# A two-helix minibinder against archaeal ribosomal protein L18e

The target is the archaeal 50S ribosomal protein L18e: MYGTSNVNLRILIASLKKKSNFWKKVSELLSVPARKRITVNLGKLNDYKDGDIVVIPGKLVAGGQLDKKLTISCWRFSEAVLTKIKNSGSKVVSLHDLAMKDSNGNTLRLVA

The starting binder has 67 residues: SSPREEYREWLVSQDESIKRELEKELKKKPGMTDEDIERELEEFEKEMEKSIAEEMEEEEKEEEEEQ

Here is the predicted structure of the unmutated complex.
Amino acid sequence: MYGTSNVNLRILIASLKKKSNFWKKVSELLSVPARKRITVNLGKLNDYKDGDIVVIPGKLVAGGQLDKKLTISCWRFSEAVLTKIKNSGSKVVSLHDLAMKDSNGNTLRLVA
Amino acid sequence: SSPREEYREWLVSQDESIKRELEKELKKKPGMTDEDIERELEEFEKEMEKSIAEEMEEEEKEEEEEQ
């Protein structure tokens, strides 16, 4: 049925499918095999404005620098991302926790 | 603490949040006994430990290749 063997991800996907169209889209992008899941460089997030809440349905990697103060939500990130996020004053929140707080997603920015 | 320790803590925290969601969903399913739920949660914990170990190993491997 779904191509993921990661039980945690499978449960997350099922939870997101029950929410708004925004979170349904996020769940669809996560449902692909790991090799096909999106990867976003941290520097790409400079396209957003301070205070934005950005959602990455995949992996965030440490390419570039982050010069904005964002709230970032993703499935996974590389180890090096933590230092750069802290240096920018940004914060990280899990996809599950964010979806519980904002099940609609109208104000959230999808990075894909 | 070190970035590596913080990274591991993040992975654990996210998976525990998802574990709580799993428990809520299992309790809603008709026909699920308490024993069934406990078995599913135990399997989840084993998969969680395996997944975290694999992720940490992948990060270490990438660091070695950059040297």

The target's site combines a helical stretch from Val7 to Lys18, a loop from Trp75 to Ser78, the helix beginning at Glu79, and the segment from Val92 to Asp97, with Lys59 on a strand. All structures and outcomes here are predictions, with no measured affinity behind them. Every mutation is in the binder, and each mutant is compared with the parent, the best design so far.

## The binder's two helices

What does Ile18Phe do alongside Glu6Val? Both are in helix 1, and the starting design has no reliable modelled placement, so neither old residue has known partners. The mutant ranks lower. It cannot be placed confidently either, leaving no contacts to explain the result.

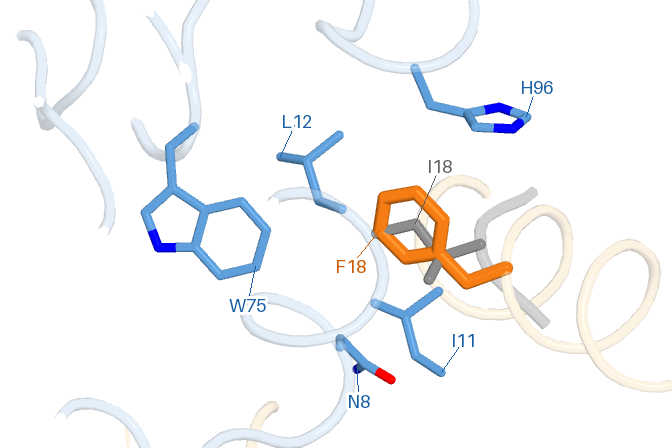
Ile18Phe near the target's Ile11, Leu12 and His96, with the old side chain gray, the new one orange and target residues blue. These views use one predicted model apiece and draw its polar contacts as dashes; the description keeps to bonds found in a majority of the models.

How does Tyr7Thr + Phe44Met fare? It replaces an aromatic ring in each helix, again with no known partners. Predicted binding is weaker. The placement remains uncertain, and the cost cannot be divided between the mutations.

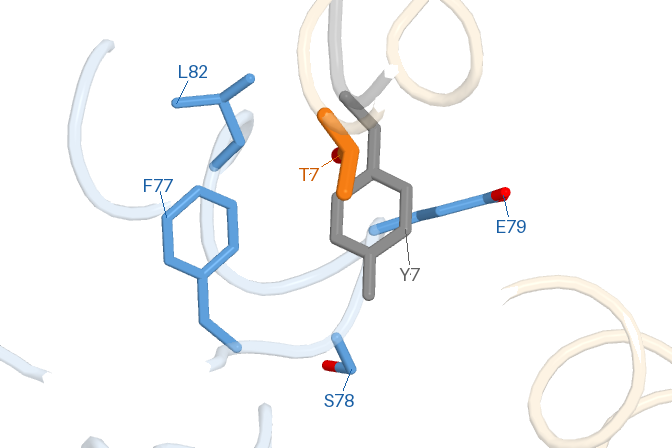
Tyr7Thr near the target's Phe77, Glu79 and Leu82.

What about Glu21Asp + Ser51Ala? The pair shortens an acid in helix 1 and removes a hydroxyl in helix 2 of the same unplaced parent. This mutant ranks lower. With no dependable pose for either design, the reason is unknown.

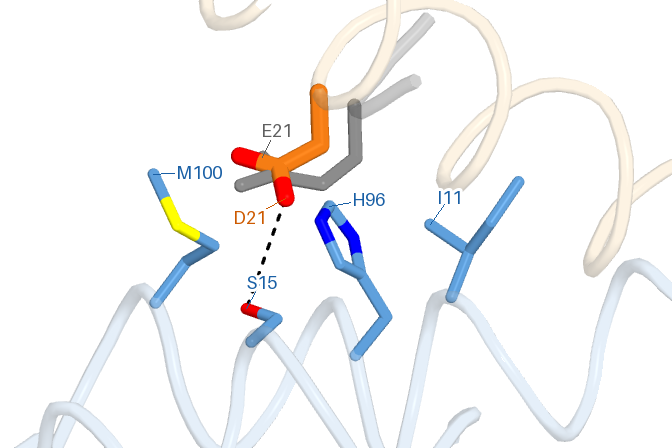
Glu21Asp near the target's Ile11, Ser15 and His96.

What happens with Tyr7Leu + Leu22Tyr? Helix 1 gives up a ring at one position and gains one at another, with neither old residue's contacts established. Predicted affinity is higher, and the mutant becomes the parent. The binder now has a defined pose, in which Leu7 rests against the target's Phe77 and Glu79, and Tyr22 against the target's Ile11. Covering nonpolar surface at two separate points plausibly settles the helix, though neither mutation can be credited alone.

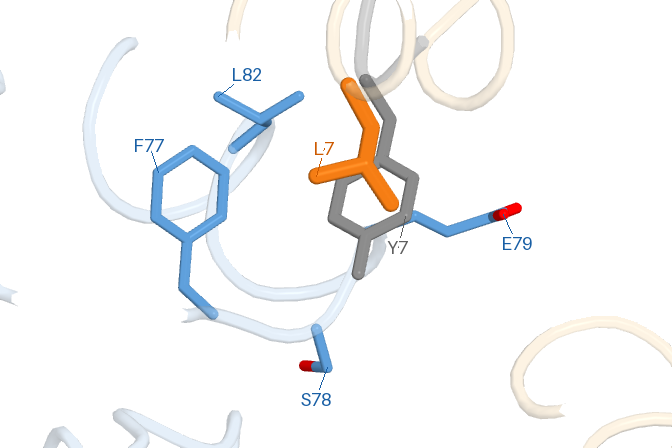
Tyr7Leu beside the target's Phe77, Glu79 and Leu82.

## Charged and polar contacts

What follows from Glu6Gln + Glu55Asp? In the parent, Glu6 forms a salt bridge with the target's Lys86, while Glu55 in helix 2 bridges to the target's Lys59 and Arg76. The pair is predicted to weaken binding. Neutral Gln6 only brushes the target's Leu82, and the shorter Asp55 keeps Arg76 but no longer reaches Lys59. Either lost charge pair could be responsible.

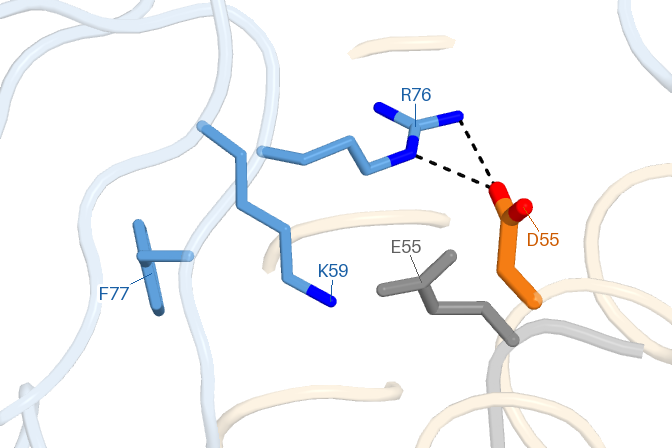
Glu55Asp beside the target's Lys59 and Arg76.

How does Arg4His compare? Arg4, near the start of helix 1, lies against the target's Glu79 and forms a salt bridge with it. Predicted affinity is about the same, and Arg4 stays. His4 makes only glancing contact with Glu79. The bridge seems to add little, as is common where water competes for both charges.

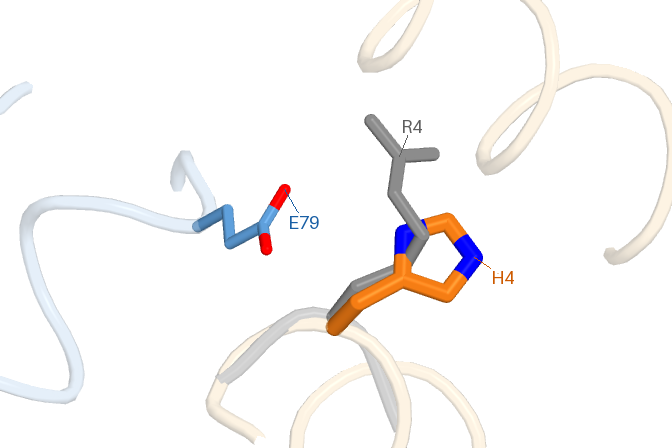
Arg4His beside the target's Glu79.

What is the effect of Gln14Asp + Tyr22Met? Gln14 hydrogen bonds to the backbone of the target's Trp75 and lies against that residue and Ser94, while Tyr22 covers the target's Ile11. The mutant ranks far lower. Its pose is no longer dependable. Aspartate is shorter than glutamine and lacks its amide hydrogen bond donor, and methionine lacks tyrosine's broad ring, so either change could unseat the helix.

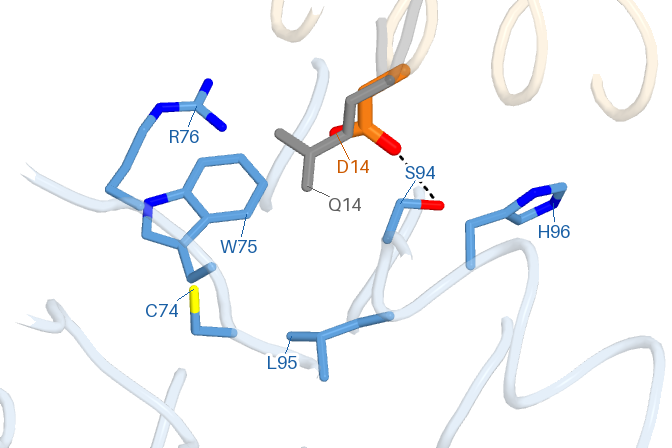
Gln14Asp near the target's Trp75, Ser94 and His96.

And Ser17Tyr? The small Ser17 in helix 1 hydrogen bonds to the target's Asp97. Predicted binding is much weaker. This single change leaves the binder without a reliable placement. Tyrosine also has a hydroxyl, but carries it at the end of a large ring, so the likely problem is too much bulk where the helix runs close to the target.

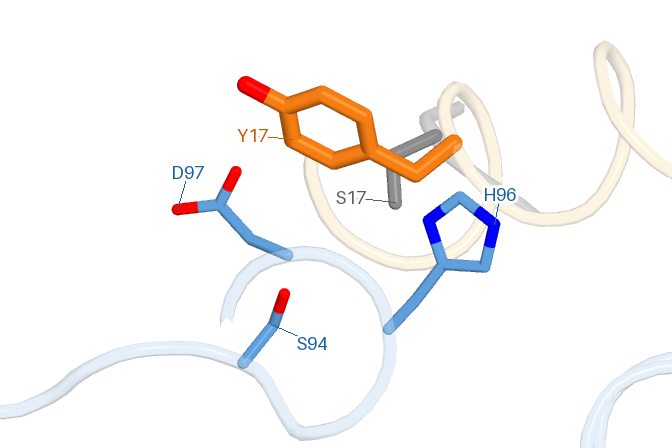
Ser17Tyr near the target's Ser94, His96 and Asp97.

## The target's Phe77, Asn8 and Ile11

What does Trp10Leu + Phe44Trp do? Trp10 in helix 1 sits against the target's Phe77, Val92 and Ser94, and Phe44 in helix 2 against the target's Val7, Asn8 and Ile11. Predicted affinity is lower. No trustworthy pose remains. Leucine may underfill the first patch, or tryptophan may crowd the second, but the pair does not separate these possibilities.

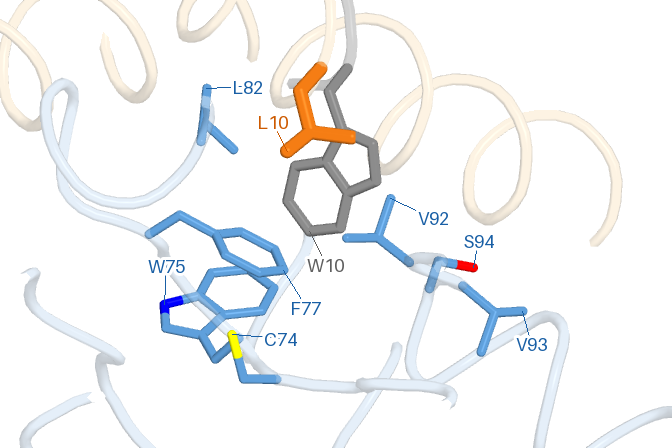
Trp10Leu near the target's Phe77, Val92 and Ser94.

How does Trp10Phe + Asp15Arg fare? Trp10 has the same partners as before, and Asp15, further along helix 1, touches and hydrogen bonds to the target's Asn8. The mutant ranks far higher and is the new parent. Phe10 keeps the tryptophan's partners with a smaller ring, while Arg15 keeps the Asn8 bond and also reaches the target's Trp75.

The surrounding contacts shift too. The binder's Ile18 meets the target's Leu12, Glu47 meets the target's Asn6, and the Phe44 backbone bonds to Asn8. In exchange, the binder's Leu11, Phe44 and Glu55 lose the target's Arg76, Val7 and Lys59, respectively. Arginine's long, positive side chain suits an aromatic neighbor, and the two mutations may together seat the helices better.

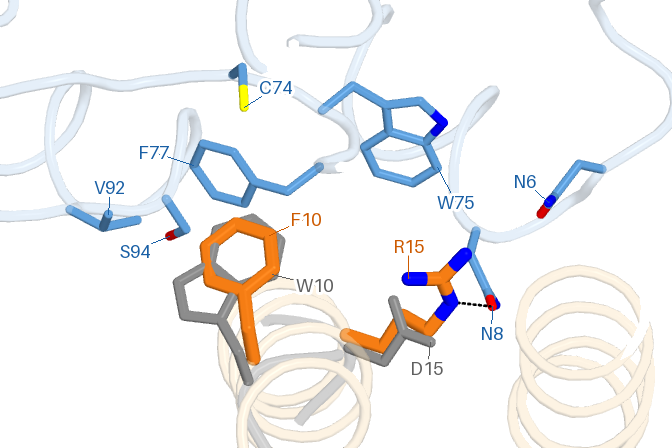
Trp10Phe + Asp15Arg beside the target's Asn8, Trp75, Phe77 and Val92.

What comes of Glu21Tyr? Glu21 in helix 1 hydrogen bonds to the target's Ser15 and His96 and lies against the histidine. The change is predicted to strengthen binding, so it is carried forward. Tyr21 gives up those bonds and spreads across the target's Ile11, Ser15 and His96. A ring covering this partly nonpolar patch appears to be worth more than an acid's hydrogen bonds.

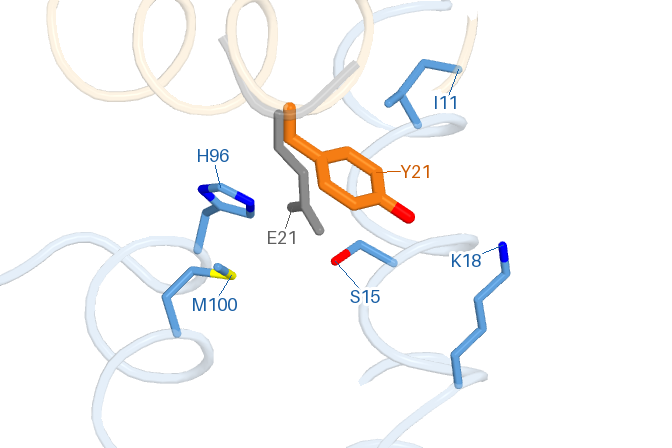
Glu21Tyr beside the target's Ile11, Ser15 and His96.

## Around the target's Asn6 and the edges of the site

What does Ser51Asp change? Ser51 in helix 2 only grazes the target's Asn6 and Asn8. The mutant ranks lower. Asp51 gains a hydrogen bond to Asn6, and the binder's Phe10 touches the target's Val92, but Asn8 loses its bonds to the binder's Arg15 and Met48 backbone and its contact with Glu47. A charge may be awkward to accommodate this close to the target, even with a bonding partner.

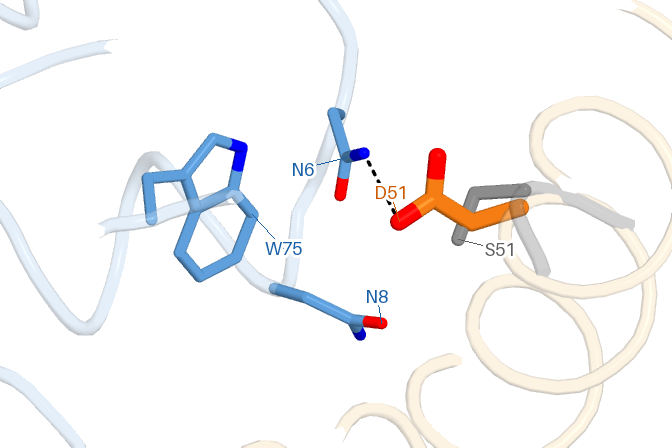
Ser51Asp beside the target's Asn6, Asn8 and Trp75.

What about Glu47Asn? Glu47, one turn earlier in helix 2, runs along the target's Asn6, Val7 and Asn8. Predicted affinity is much lower. The shorter, neutral Asn47 touches only Val7, and Asn8 loses its hydrogen bonds to the binder's Arg15 and to the backbones of Phe44 and Met48. Glutamate probably helps hold the helix in position for that network, although the roles of its length and charge are not separated.

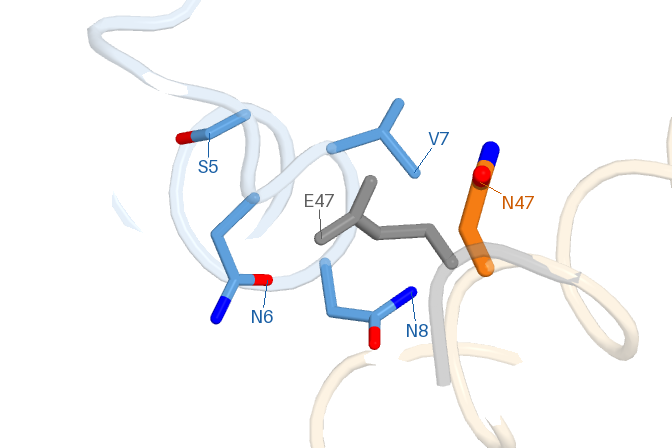
Glu47Asn beside the target's Asn6, Val7 and Asn8.

How does Ser13Arg + Ser51Asp compare? Ser13 in helix 1 has no lasting contact with the target, and Ser51 lightly touches the target's Asn6 and Asn8. Predicted binding is weaker. Arg13 finds no steady partner, while Asp51 again bonds to Asn6 and Phe10 again reaches the target's Val92. No loss of Asn8 contacts appears this time, so such losses cannot fully explain why aspartate fares poorly here.

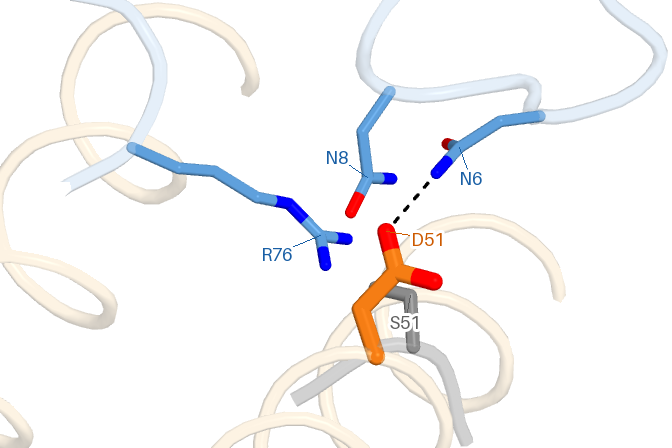
Ser51Asp beside the target's Asn6, Asn8 and Arg76.

What does Ser13Arg do alone? The serine it replaces has no regular partner on the target. The ranking is essentially unchanged, and the parent is kept. Arg13 also stays clear of the target, which points to Asp51 as the cost in the previous pair.

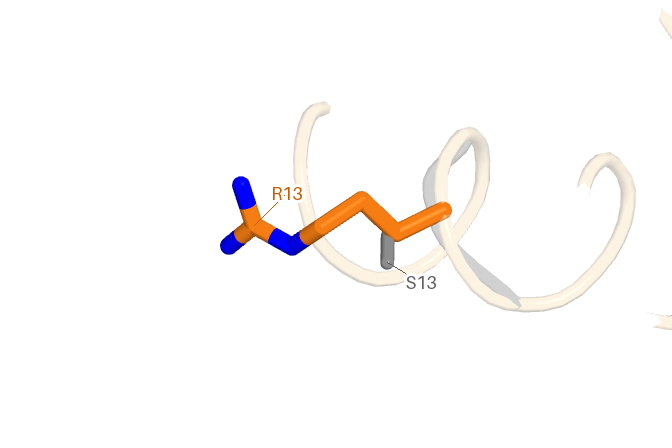
Ser13Arg, with no target residue close enough to be drawn.

And Glu6Gln alone? Glu6 still forms its salt bridge with the target's Lys86. Predicted affinity holds about level, and Glu6 is retained. Gln6 only skims the target's Leu82 and Lys86, so this bridge seems dispensable. That casts suspicion on Glu55Asp in the earlier pair, though the parent has since changed.

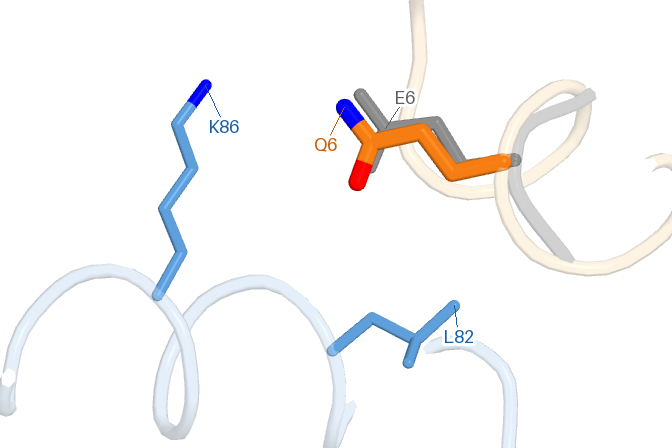
Glu6Gln beside the target's Leu82 and Lys86.

What happens with Arg15Asp + Ser51Asp? Arg15 bonds to the target's Asn8 and lies against Asn8 and Trp75, while Ser51 sits lightly by the target's Asn6 and Asn8. This mutant ranks far lower. Asp15 keeps Asn8 but loses Trp75, the binder's Phe44 backbone loses its Asn8 bond, and Glu47 leaves Asn6 and Asn8.

Asp51 bonds to Asn6 and bridges to the target's Arg76, and the binder's Leu11 and Ile18 pick up Arg76 and Asn8, respectively, without making up the difference. The drop exceeds that of Ser51Asp alone, suggesting that Arg15 contributes in its own right.

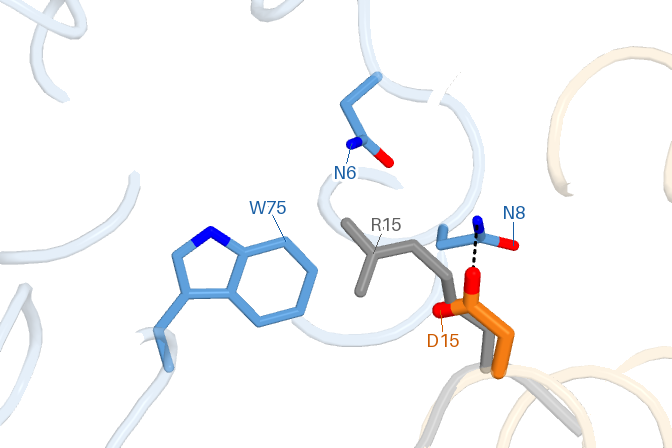
Arg15Asp beside the target's Asn6, Asn8 and Trp75.

What is the effect of Glu35Ala + Ser51Asp? Glu35 in helix 2 makes no steady contact with the target, and Ser51 makes only slight ones with the target's Asn6 and Asn8. The pair is predicted to weaken binding. Ala35 remains out of contact, and Asp51 bonds to Asn6 once more. The binder's Phe10 and Ile18 gain the target's Val92 and Trp75, but Glu47 and the Met48 backbone lose Asn8. The resemblance to Ser51Asp alone makes the aspartate the likely cause.

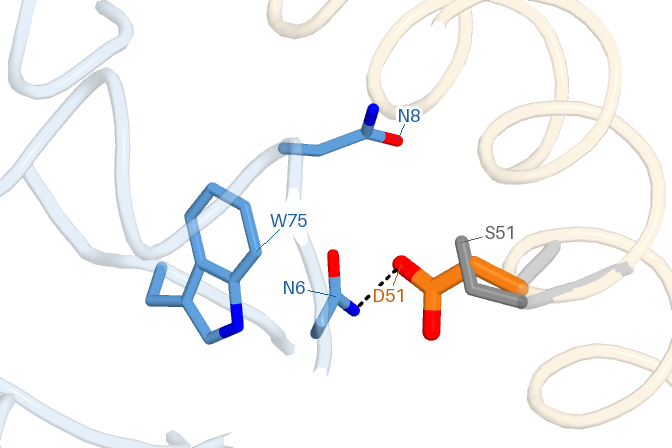
Ser51Asp beside the target's Asn6, Asn8 and Trp75.

## The whole interface

The best design carries Tyr7Leu + Trp10Phe + Asp15Arg + Glu21Tyr + Leu22Tyr, ranks far higher than the start and has a confidently predicted interface: SSPREELREFLVSQRESIKRYYEKELKKKPGMTDEDIERELEEFEKEMEKSIAEEMEEEEKEEEEEQ

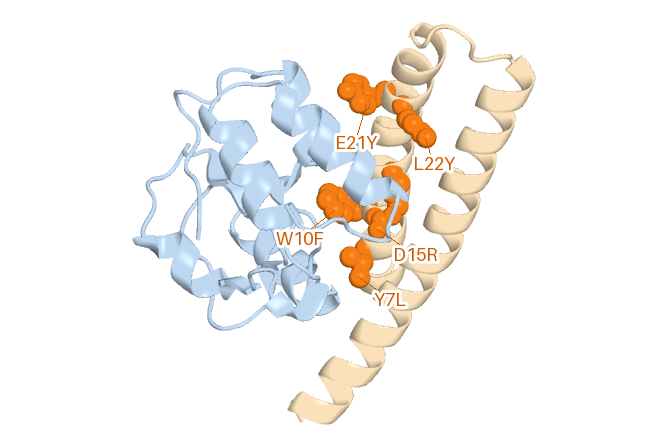
The final complex, with the target pale blue, the binder pale orange and the side chains that differ from the start as orange spheres.

The predictions favor a binder whose first helix covers two largely nonpolar patches. Leu7 and Phe10 meet the target's Phe77, while Ile18, Tyr21 and Tyr22 gather around the target's Ile11, joined by Phe44 from helix 2. Of these, only the ring at position 21 is shown to help by a single mutation.

Between the patches, the models favor polar side chains of the right reach: Gln14 for the backbone of the target's Trp75, a long, positive Arg15 for its Asn8 and Trp75, and a small Ser17 for its His96 and Asp97. On helix 2, Glu47 appears to support the backbone hydrogen bonds from Phe44 and Met48 to the target's Asn8. The binder's Glu55, Glu58, Glu59 and Glu62 supply negative charge opposite the target's Lys59 and Arg76, though none is tested alone.

The binder's positions 4, 6 and 13 tolerate the substitutions tried. The predictions argue against a bulky ring at 17, asparagine at 47 and aspartate at 51, and, from paired mutations only, against aspartate at 14, 15 or 55.